Engineer: The target is a DUF177 domain-containing protein from Mycoplasmatota.

Target sequence: MKWSLQQLHKYLGRPFTFQTTFDFTKEIENIDDILAISLVKIDGVGQNLYADRFKFDLHIVAVLTVEDARTLDPIEYPMDIQVTEIFDVELYDDDTRVIEKNTIDLHDIVWEDLYLEKPLRIVKEEIPNNQQ

Starting minibinder: MVTAKEVLEAIEKTPLGKLSEKARKELLEKLEKELKEAYKDLPNGEAVVFVKDDGKNYEVDVFFQDGEIYITILREDNGKLKLGVVTEEDKNQ

Co-folded model of the target and the binder:
């Protein structure tokens, strides 16, 4: 999912909602303990705050199929993430993503958000949500 | 490059794209005209089309930048904005 800055400037001061899905099957190919990933559903609110500064509030939902770290059996690990991403043409701080080529692309950012939220070791007894 | 029909087919795959038959016909006619003009400015250009359907306002925006095509549909309904963005998966059908 990509926007040009020109398209987003039309919405200055007016938040917009959006919904999309991403398929990260290719991204998991090189990750040994992730066996599969569902389509990733995103519900978002985007806003041009001012000038070339943008805020995206993302609700990211997916189910990973991972290896149990103890048994190596496949188990399902549900993910439900709320994140805010700030974009700017200037480097402001560590929490701000720099805009390149006048384009905001959420694809790789959502993948990063999912991957950073995944625990390094997952065992069935430690999954916080009741599967029933 | 991209045709008005291909744009319409792509936006219909977004959550916003189910427009009435009247609005679809109007959108196709306007897109044909605007895309023809946008192609004069390649590799960069923009076609913007507005239609009204069932009391809601829609904007379809086809933006060309450095060989990339960005397709969006925006619905405005009572001041509330919802944006549909065409993905690579939507273009492959």
């Amino acid at each position: 999912m990509k926007w040009s800055l020109q398209q987003l400037h039309k919405y200055l001061g007016r938040p917009f909602t959006f919904q999309t899905t991403f398929d990260f099957t290719k991204e998991i190919e090189n990750i040994d303990d992730i066996l599969a990933i569902s389509l990733v559903k995103i519900d978002g609110v985007g806003q041009n705050l001012y000038a070339d500064r943008f805020k995206f509030d993302l609700h990211i939902v997916a189910v990973l199929t991972v290896e149990d770290a103890r048994t190596l059996d496949p188990i399902e690990y549900p993910m439900d993430i709320q994140v805010t991403e700030i974009f700017d043409v200037e480097l402001y701080d560590d929490d701000t993503r720099v805009i390149e080529k006048n384009t905001i692309d959420l694809h790789d950012i959502v993948w990063e958000d999912l991957y950073l939220e995944k625990p390094l070791r997952i065992v069935k007894e430690e999954i916080p949500n009741n599967q029933q | 490059m991209v045709t008005a029909k291909e744009v319409l087919e792509a936006i219909e795959k977004t959550p916003l794209g189910k427009l009435s038959e009247k609005a679809r016909k109007e959108l196709l006619e306007k897109l044909e005209k605007e895309l023809k003009e946008a192609y004069k400015d390649l590799p960069n250009g923009e076609a913007v089309v507005f239609v009204k359907d069932d009391g809601k306002n829609y904007e379809v925006d086809v933006f060309f930048q450095d060989g990339e095509i960005y397709i969006t549909i925006l619905r405005e309904d009572n001041g509330k904005l919802k944006l549909g963005v065409v993905t690579e998966e939507d273009k492959n059908q």

Analyst: All structures and binding outcomes here are computed predictions, not measurements.

Engineer: What does the binder substitution G79I do to binding?

Analyst: It greatly weakens predicted binding. G79 sits in a loop, just grazing target R14, and with isoleucine there is no reliable bound structure. The loop may need glycine's backbone freedom, or lack room for a branched side chain. The starting design remains the parent.

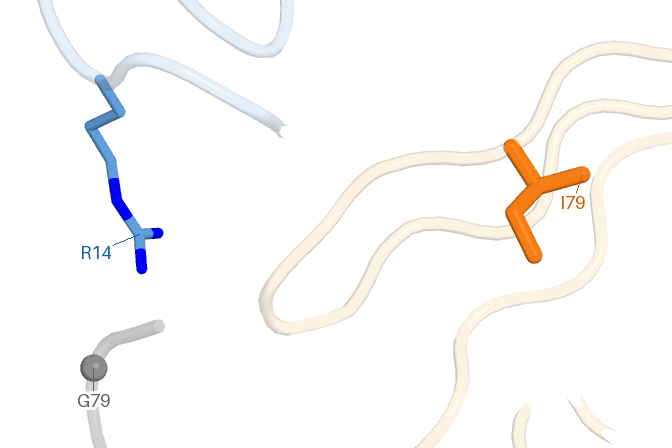
G79I overlaid on the parent's pose near target R14, with the old residue gray, the new one orange and the target blue. Dashes in these pictures mark polar contacts in a single prediction; only those that persist from model to model count as bonds in the text.

Engineer: Is D61E tolerated without loss of affinity?

Analyst: No, predicted affinity falls. D61, on the binder's second strand, forms a salt bridge with target K10. Glutamate keeps the charge, yet the mutant cannot be placed confidently on the target, which suggests that side-chain length matters too.

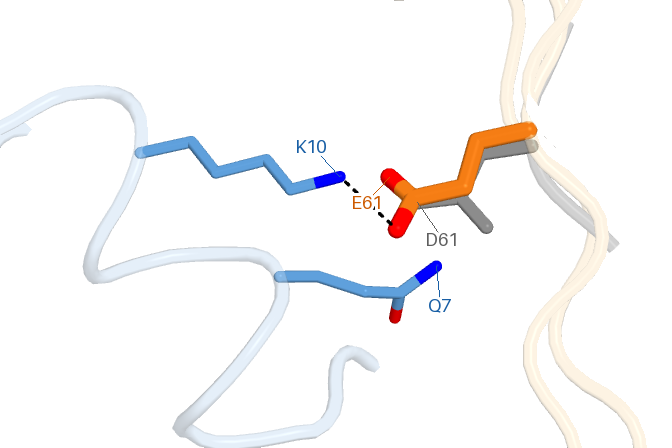
D61E with target Q7 and K10.

Engineer: Is E59W a better binder, a worse one, or equivalent?

Analyst: A worse one, as modelled. E59, also on strand 2, makes another salt bridge to target K10. Tryptophan replaces that charge with a bulky ring, which may be why the binding mode becomes uncertain.

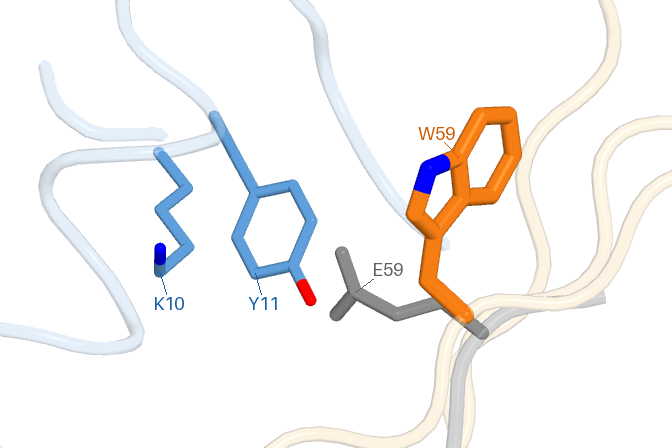
E59W with target K10 and Y11.

Engineer: Is K82R+L83Q expected to enhance or reduce affinity?

Analyst: It is expected to reduce it. On binder strand 4, K82 hydrogen-bonds to target Q19, while L83 rests against target W3 and F16 and pairs its backbone with target T17. The mutant has no dependable pose. Polar glutamine plausibly suits those aromatic rings poorly, but the two substitutions are not separated.

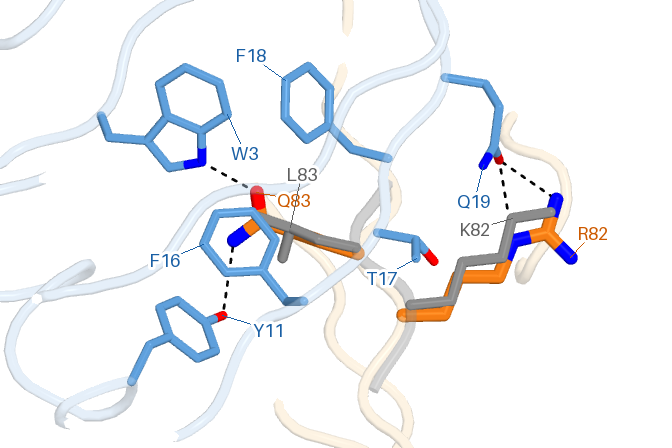
K82R+L83Q with target W3, Y11, F16, T17, F18 and Q19.

Engineer: Is V85A a gain or a loss for binding?

Analyst: A predicted gain. V85, on strand 4, contacts target M1 and W3, and alanine keeps only W3. Elsewhere, binder E46 gains a salt bridge to target K10, binder E59 a hydrogen bond to target Y11, and binder Y70 a contact with target S4. The smaller side chain may let the sheet settle more snugly. This mutant becomes the parent.

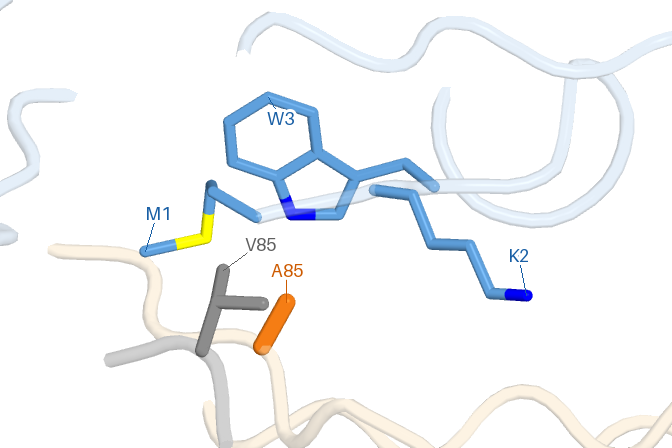
V85A with target M1, K2 and W3.

Engineer: What does E88I do to binding?

Analyst: It strengthens predicted binding. Neither residue at this strand 4 position touches the target consistently, so direct contacts don't explain the result. Binder D61 and Q65 gain hydrogen bonds to target Q7 and T103 respectively, while the new E46 salt bridge and E59 hydrogen bond disappear. E88I joins V85A in the parent.

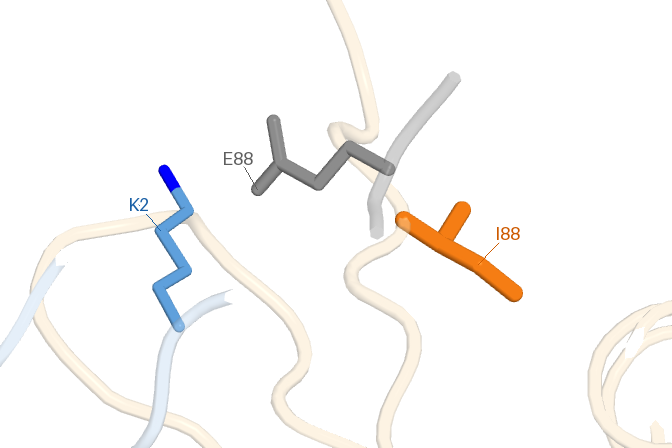
E88I with target K2.

Engineer: Is D66W tolerated without loss of affinity?

Analyst: No, computed affinity drops. Binder loop residue D66 only brushes target K101, and tryptophan finds no lasting contact. Binder Q65 gains a hydrogen bond to target N102, but binder D61 loses a backbone hydrogen bond with target Q7, and binder L81 loses contact with target Y11. The large ring seems to have nothing to nestle against. The parent keeps D66.

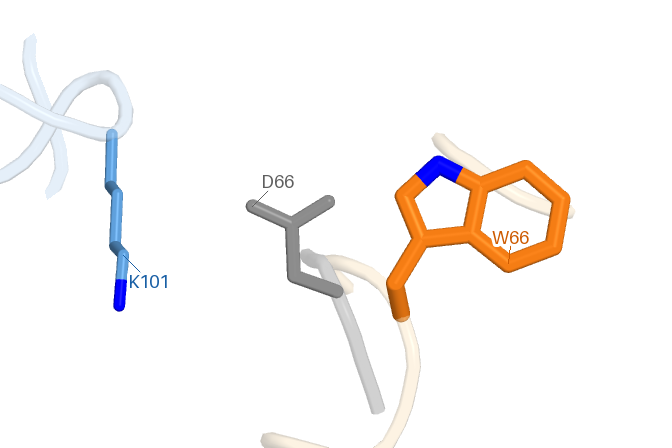
D66W with target K101.

Engineer: Evaluate F63L+Y70L: better, worse, or equivalent?

Analyst: A better binder, by prediction. On strand 2, L63 keeps phenylalanine's contacts with target Q6 and Q7 but gives up S4. On strand 3, L70 retains target K2, S4 and a backbone hydrogen bond with Q7, releasing W3 and T103.

Binder T72 now meets target W3, and binder E59 regains its hydrogen bond to target Y11, although binder T87 leaves target K2 and binder D61 loses its backbone bond with target Q7. Leucines may fit this surface better than rings do. Both carry forward into the parent.

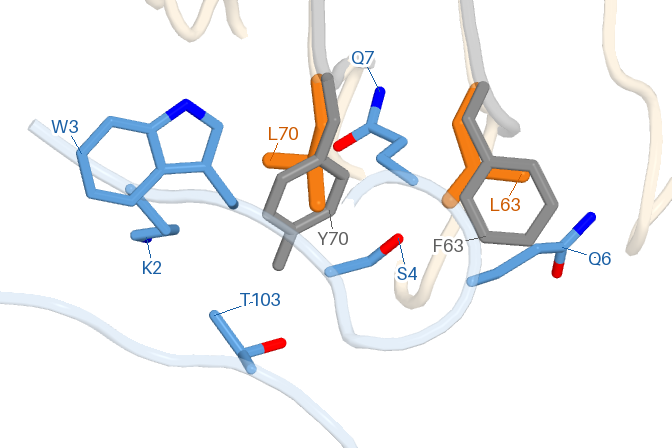
F63L+Y70L with target K2, W3, S4, Q6, Q7 and T103.

Engineer: Is E76A+L81Y expected to enhance or reduce affinity?

Analyst: A large reduction is expected. Alanine removes the salt bridge from E76, on strand 3, to target R14. On strand 4, Y81 still lies against target Y11, R14 and F16 and keeps the backbone pairing with T17, but loses leucine's additional hydrogen bond to that residue. Binder E59's hydrogen bond to target Y11 and binder T72's contact with target W3 also go. Either substitution could be responsible, and neither is kept.

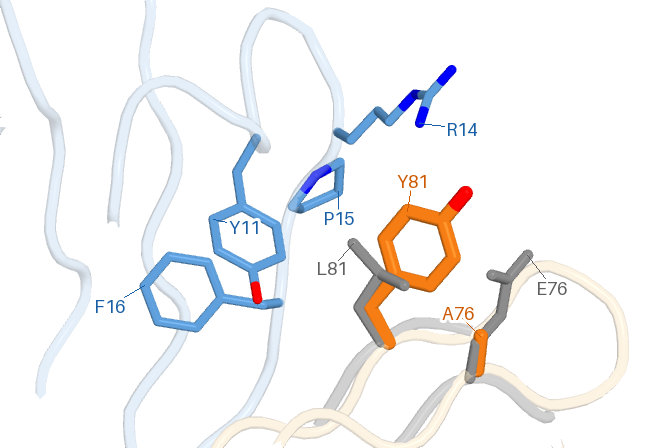
E76A+L81Y with target Y11, R14, P15 and F16.

Engineer: Is L81F alone a gain or a loss?

Analyst: A large predicted loss. Like tyrosine, phenylalanine keeps leucine's neighbours and backbone pairing but drops the additional bond to target T17. Binder E59 loses its hydrogen bond to target Y11, and binder D61 disengages from target Q7. A rigid ring here probably shifts the binder enough to disturb contacts across the sheet.

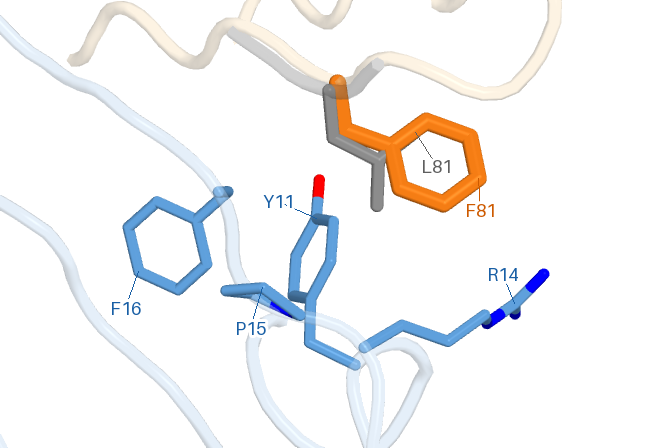
L81F with target Y11, R14, P15 and F16.

Engineer: What does L63Y do to binding?

Analyst: It weakens modelled binding. Tyrosine reaches target S4 as well as Q6 and Q7, as the original phenylalanine does. Binder Q65 adds a hydrogen bond to target N102 and binder A85 touches target M1, but binder L81 loses target Y11. The added contacts may come at the expense of overall fit, and L63 stays.

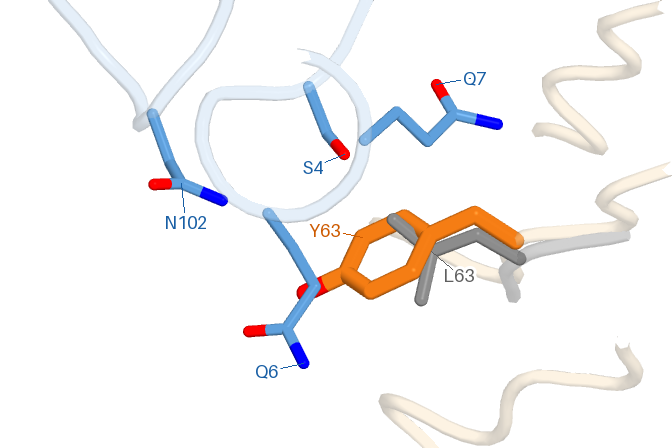
L63Y with target S4, Q6, Q7 and N102.

Engineer: Is the reversion L70Y tolerated without loss of affinity?

Analyst: No, predicted affinity declines. Tyrosine recovers target W3 and its hydrogen bond to target T103, and binder T87 returns to target K2. However, binder T72 loses target W3 and binder L81 loses target Y11, perhaps because the ring props the sheet away. This isolates position 70: in this parent, leucine is favored in its own right.

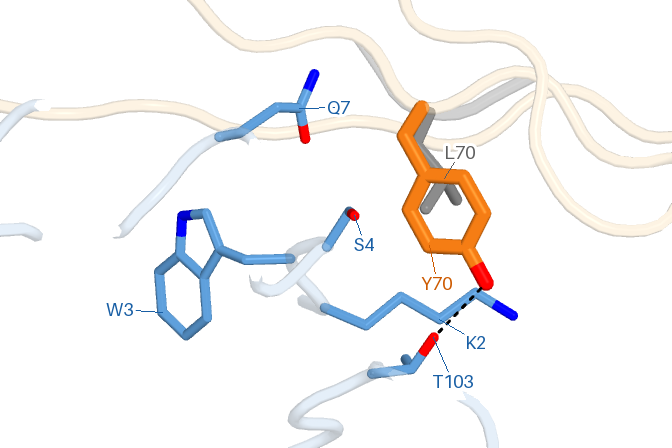
L70Y with target K2, W3, S4, Q7 and T103.

Engineer: Is Q65D better, worse, or equivalent?

Analyst: A far worse binder, as computed. Q65, on strand 2, hydrogen-bonds to target T103 and the backbone of target K101, whereas the mutant has no well-defined docking position. Aspartate is shorter, charged and lacks glutamine's hydrogen-bond donor, so it probably cannot make the same links.

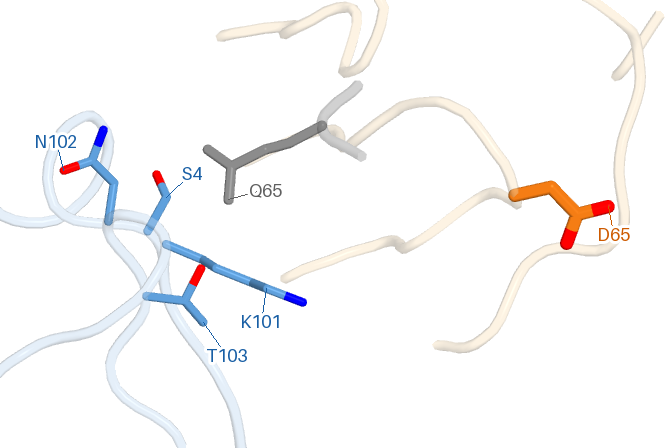
Q65D overlaid on the parent's pose, with target S4, K101, N102 and T103.

Engineer: Is D61A+L63V expected to enhance or reduce affinity?

Analyst: It is expected to reduce it. D61 packs against and hydrogen-bonds to target Q7 and pairs with target K10, while alanine only skims both. V63 keeps target Q7 but no longer reaches Q6. Binder E46 picks up a salt bridge to target K10, and binder T72 loses target W3. Both shortened side chains give up contacts, so either may contribute. The parent is unchanged.

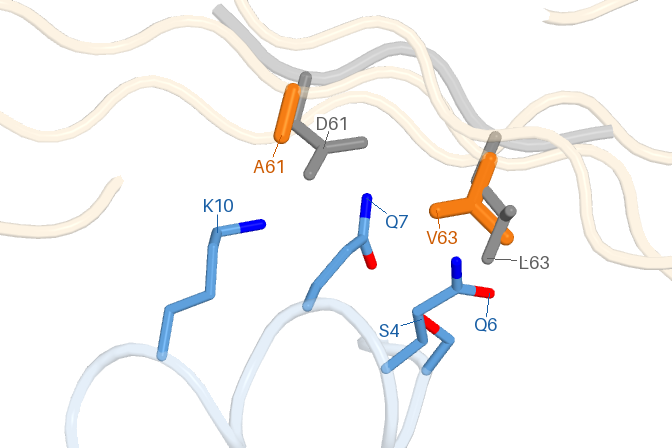
D61A+L63V with target S4, Q6, Q7 and K10.

Engineer: Is D61Y a gain or a loss, in your view?

Analyst: The prediction is a large loss. Tyrosine replaces the small acid that engages target Q7 and K10, and no convincing complex emerges. Together with the glutamate and alanine mutants, this suggests that the site prefers a side chain both short and negative.

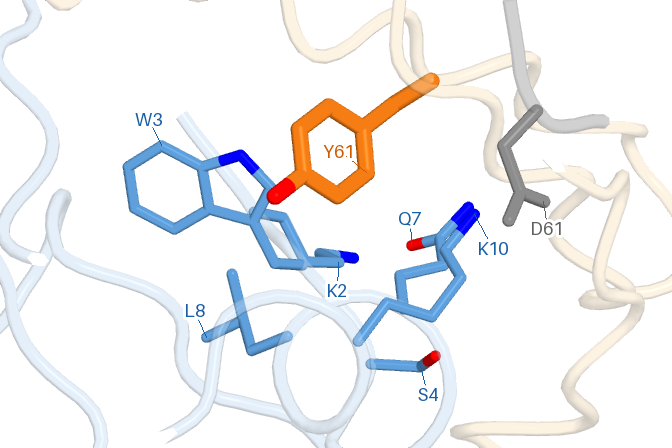
D61Y overlaid on the parent's pose, with target residues including W3, Q7 and K10.

Engineer: What does E59D+L81Y do to binding?

Analyst: It sharply weakens predicted binding. D59 keeps the salt bridge to target K10 but loses glutamate's packing and hydrogen bond with target Y11. Y81 gains a hydrogen bond to target R14, yet also loses Y11 and the additional bond to T17.

Binder A85 gains target M1, while binder L63, Q65 and T72 lose target Q6, K101 and W3 respectively. Letting go of target Y11 may be costly, though the substitutions' shares are unresolved.

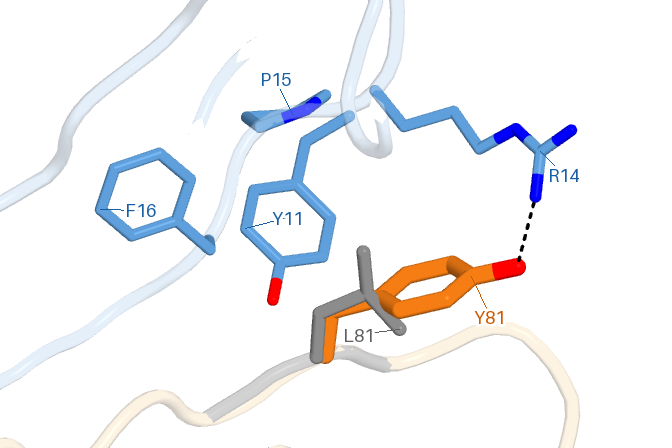
L81Y with target Y11, R14, P15 and F16.

Engineer: Which design ranks best overall?

Analyst: The parent carrying F63L+Y70L+V85A+E88I. It is predicted to bind far better than the start, with a confidently modelled interface.

Final sequence: MVTAKEVLEAIEKTPLGKLSEKARKELLEKLEKELKEAYKDLPNGEAVVFVKDDGKNYEVDVLFQDGEILITILREDNGKLKLGAVTIEDKNQ

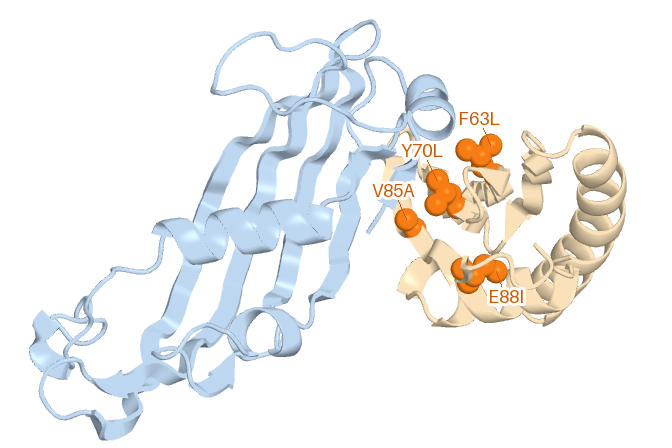
The final complex, with the target pale blue, the binder pale orange and side chains that differ from the start as orange spheres.

Engineer: What does this target want from a binder?

Analyst: The predictions favor a sheet that pairs backbones with target T17 through binder positions 81 and 83, whose leucines cover target W3, Y11 and F16. Acidic binder residues meet the target's positive charges: short D61 and longer E59 at K10, E68 at K2, and E76 at R14. Binder Q65 supplies a neutral amide for target K101 and T103.

They also favor modest bulk on the binder: leucine at 63 and 70, alanine at 85 and glycine at 79. Isoleucine at 88 helps for reasons that remain unclear. They disfavor aromatic rings at 59, 61, 66, 70 and 81, tyrosine at 63, a longer acid at 61 and aspartate at 65. On this surface, a larger side chain that touches more target residues can still lower predicted affinity.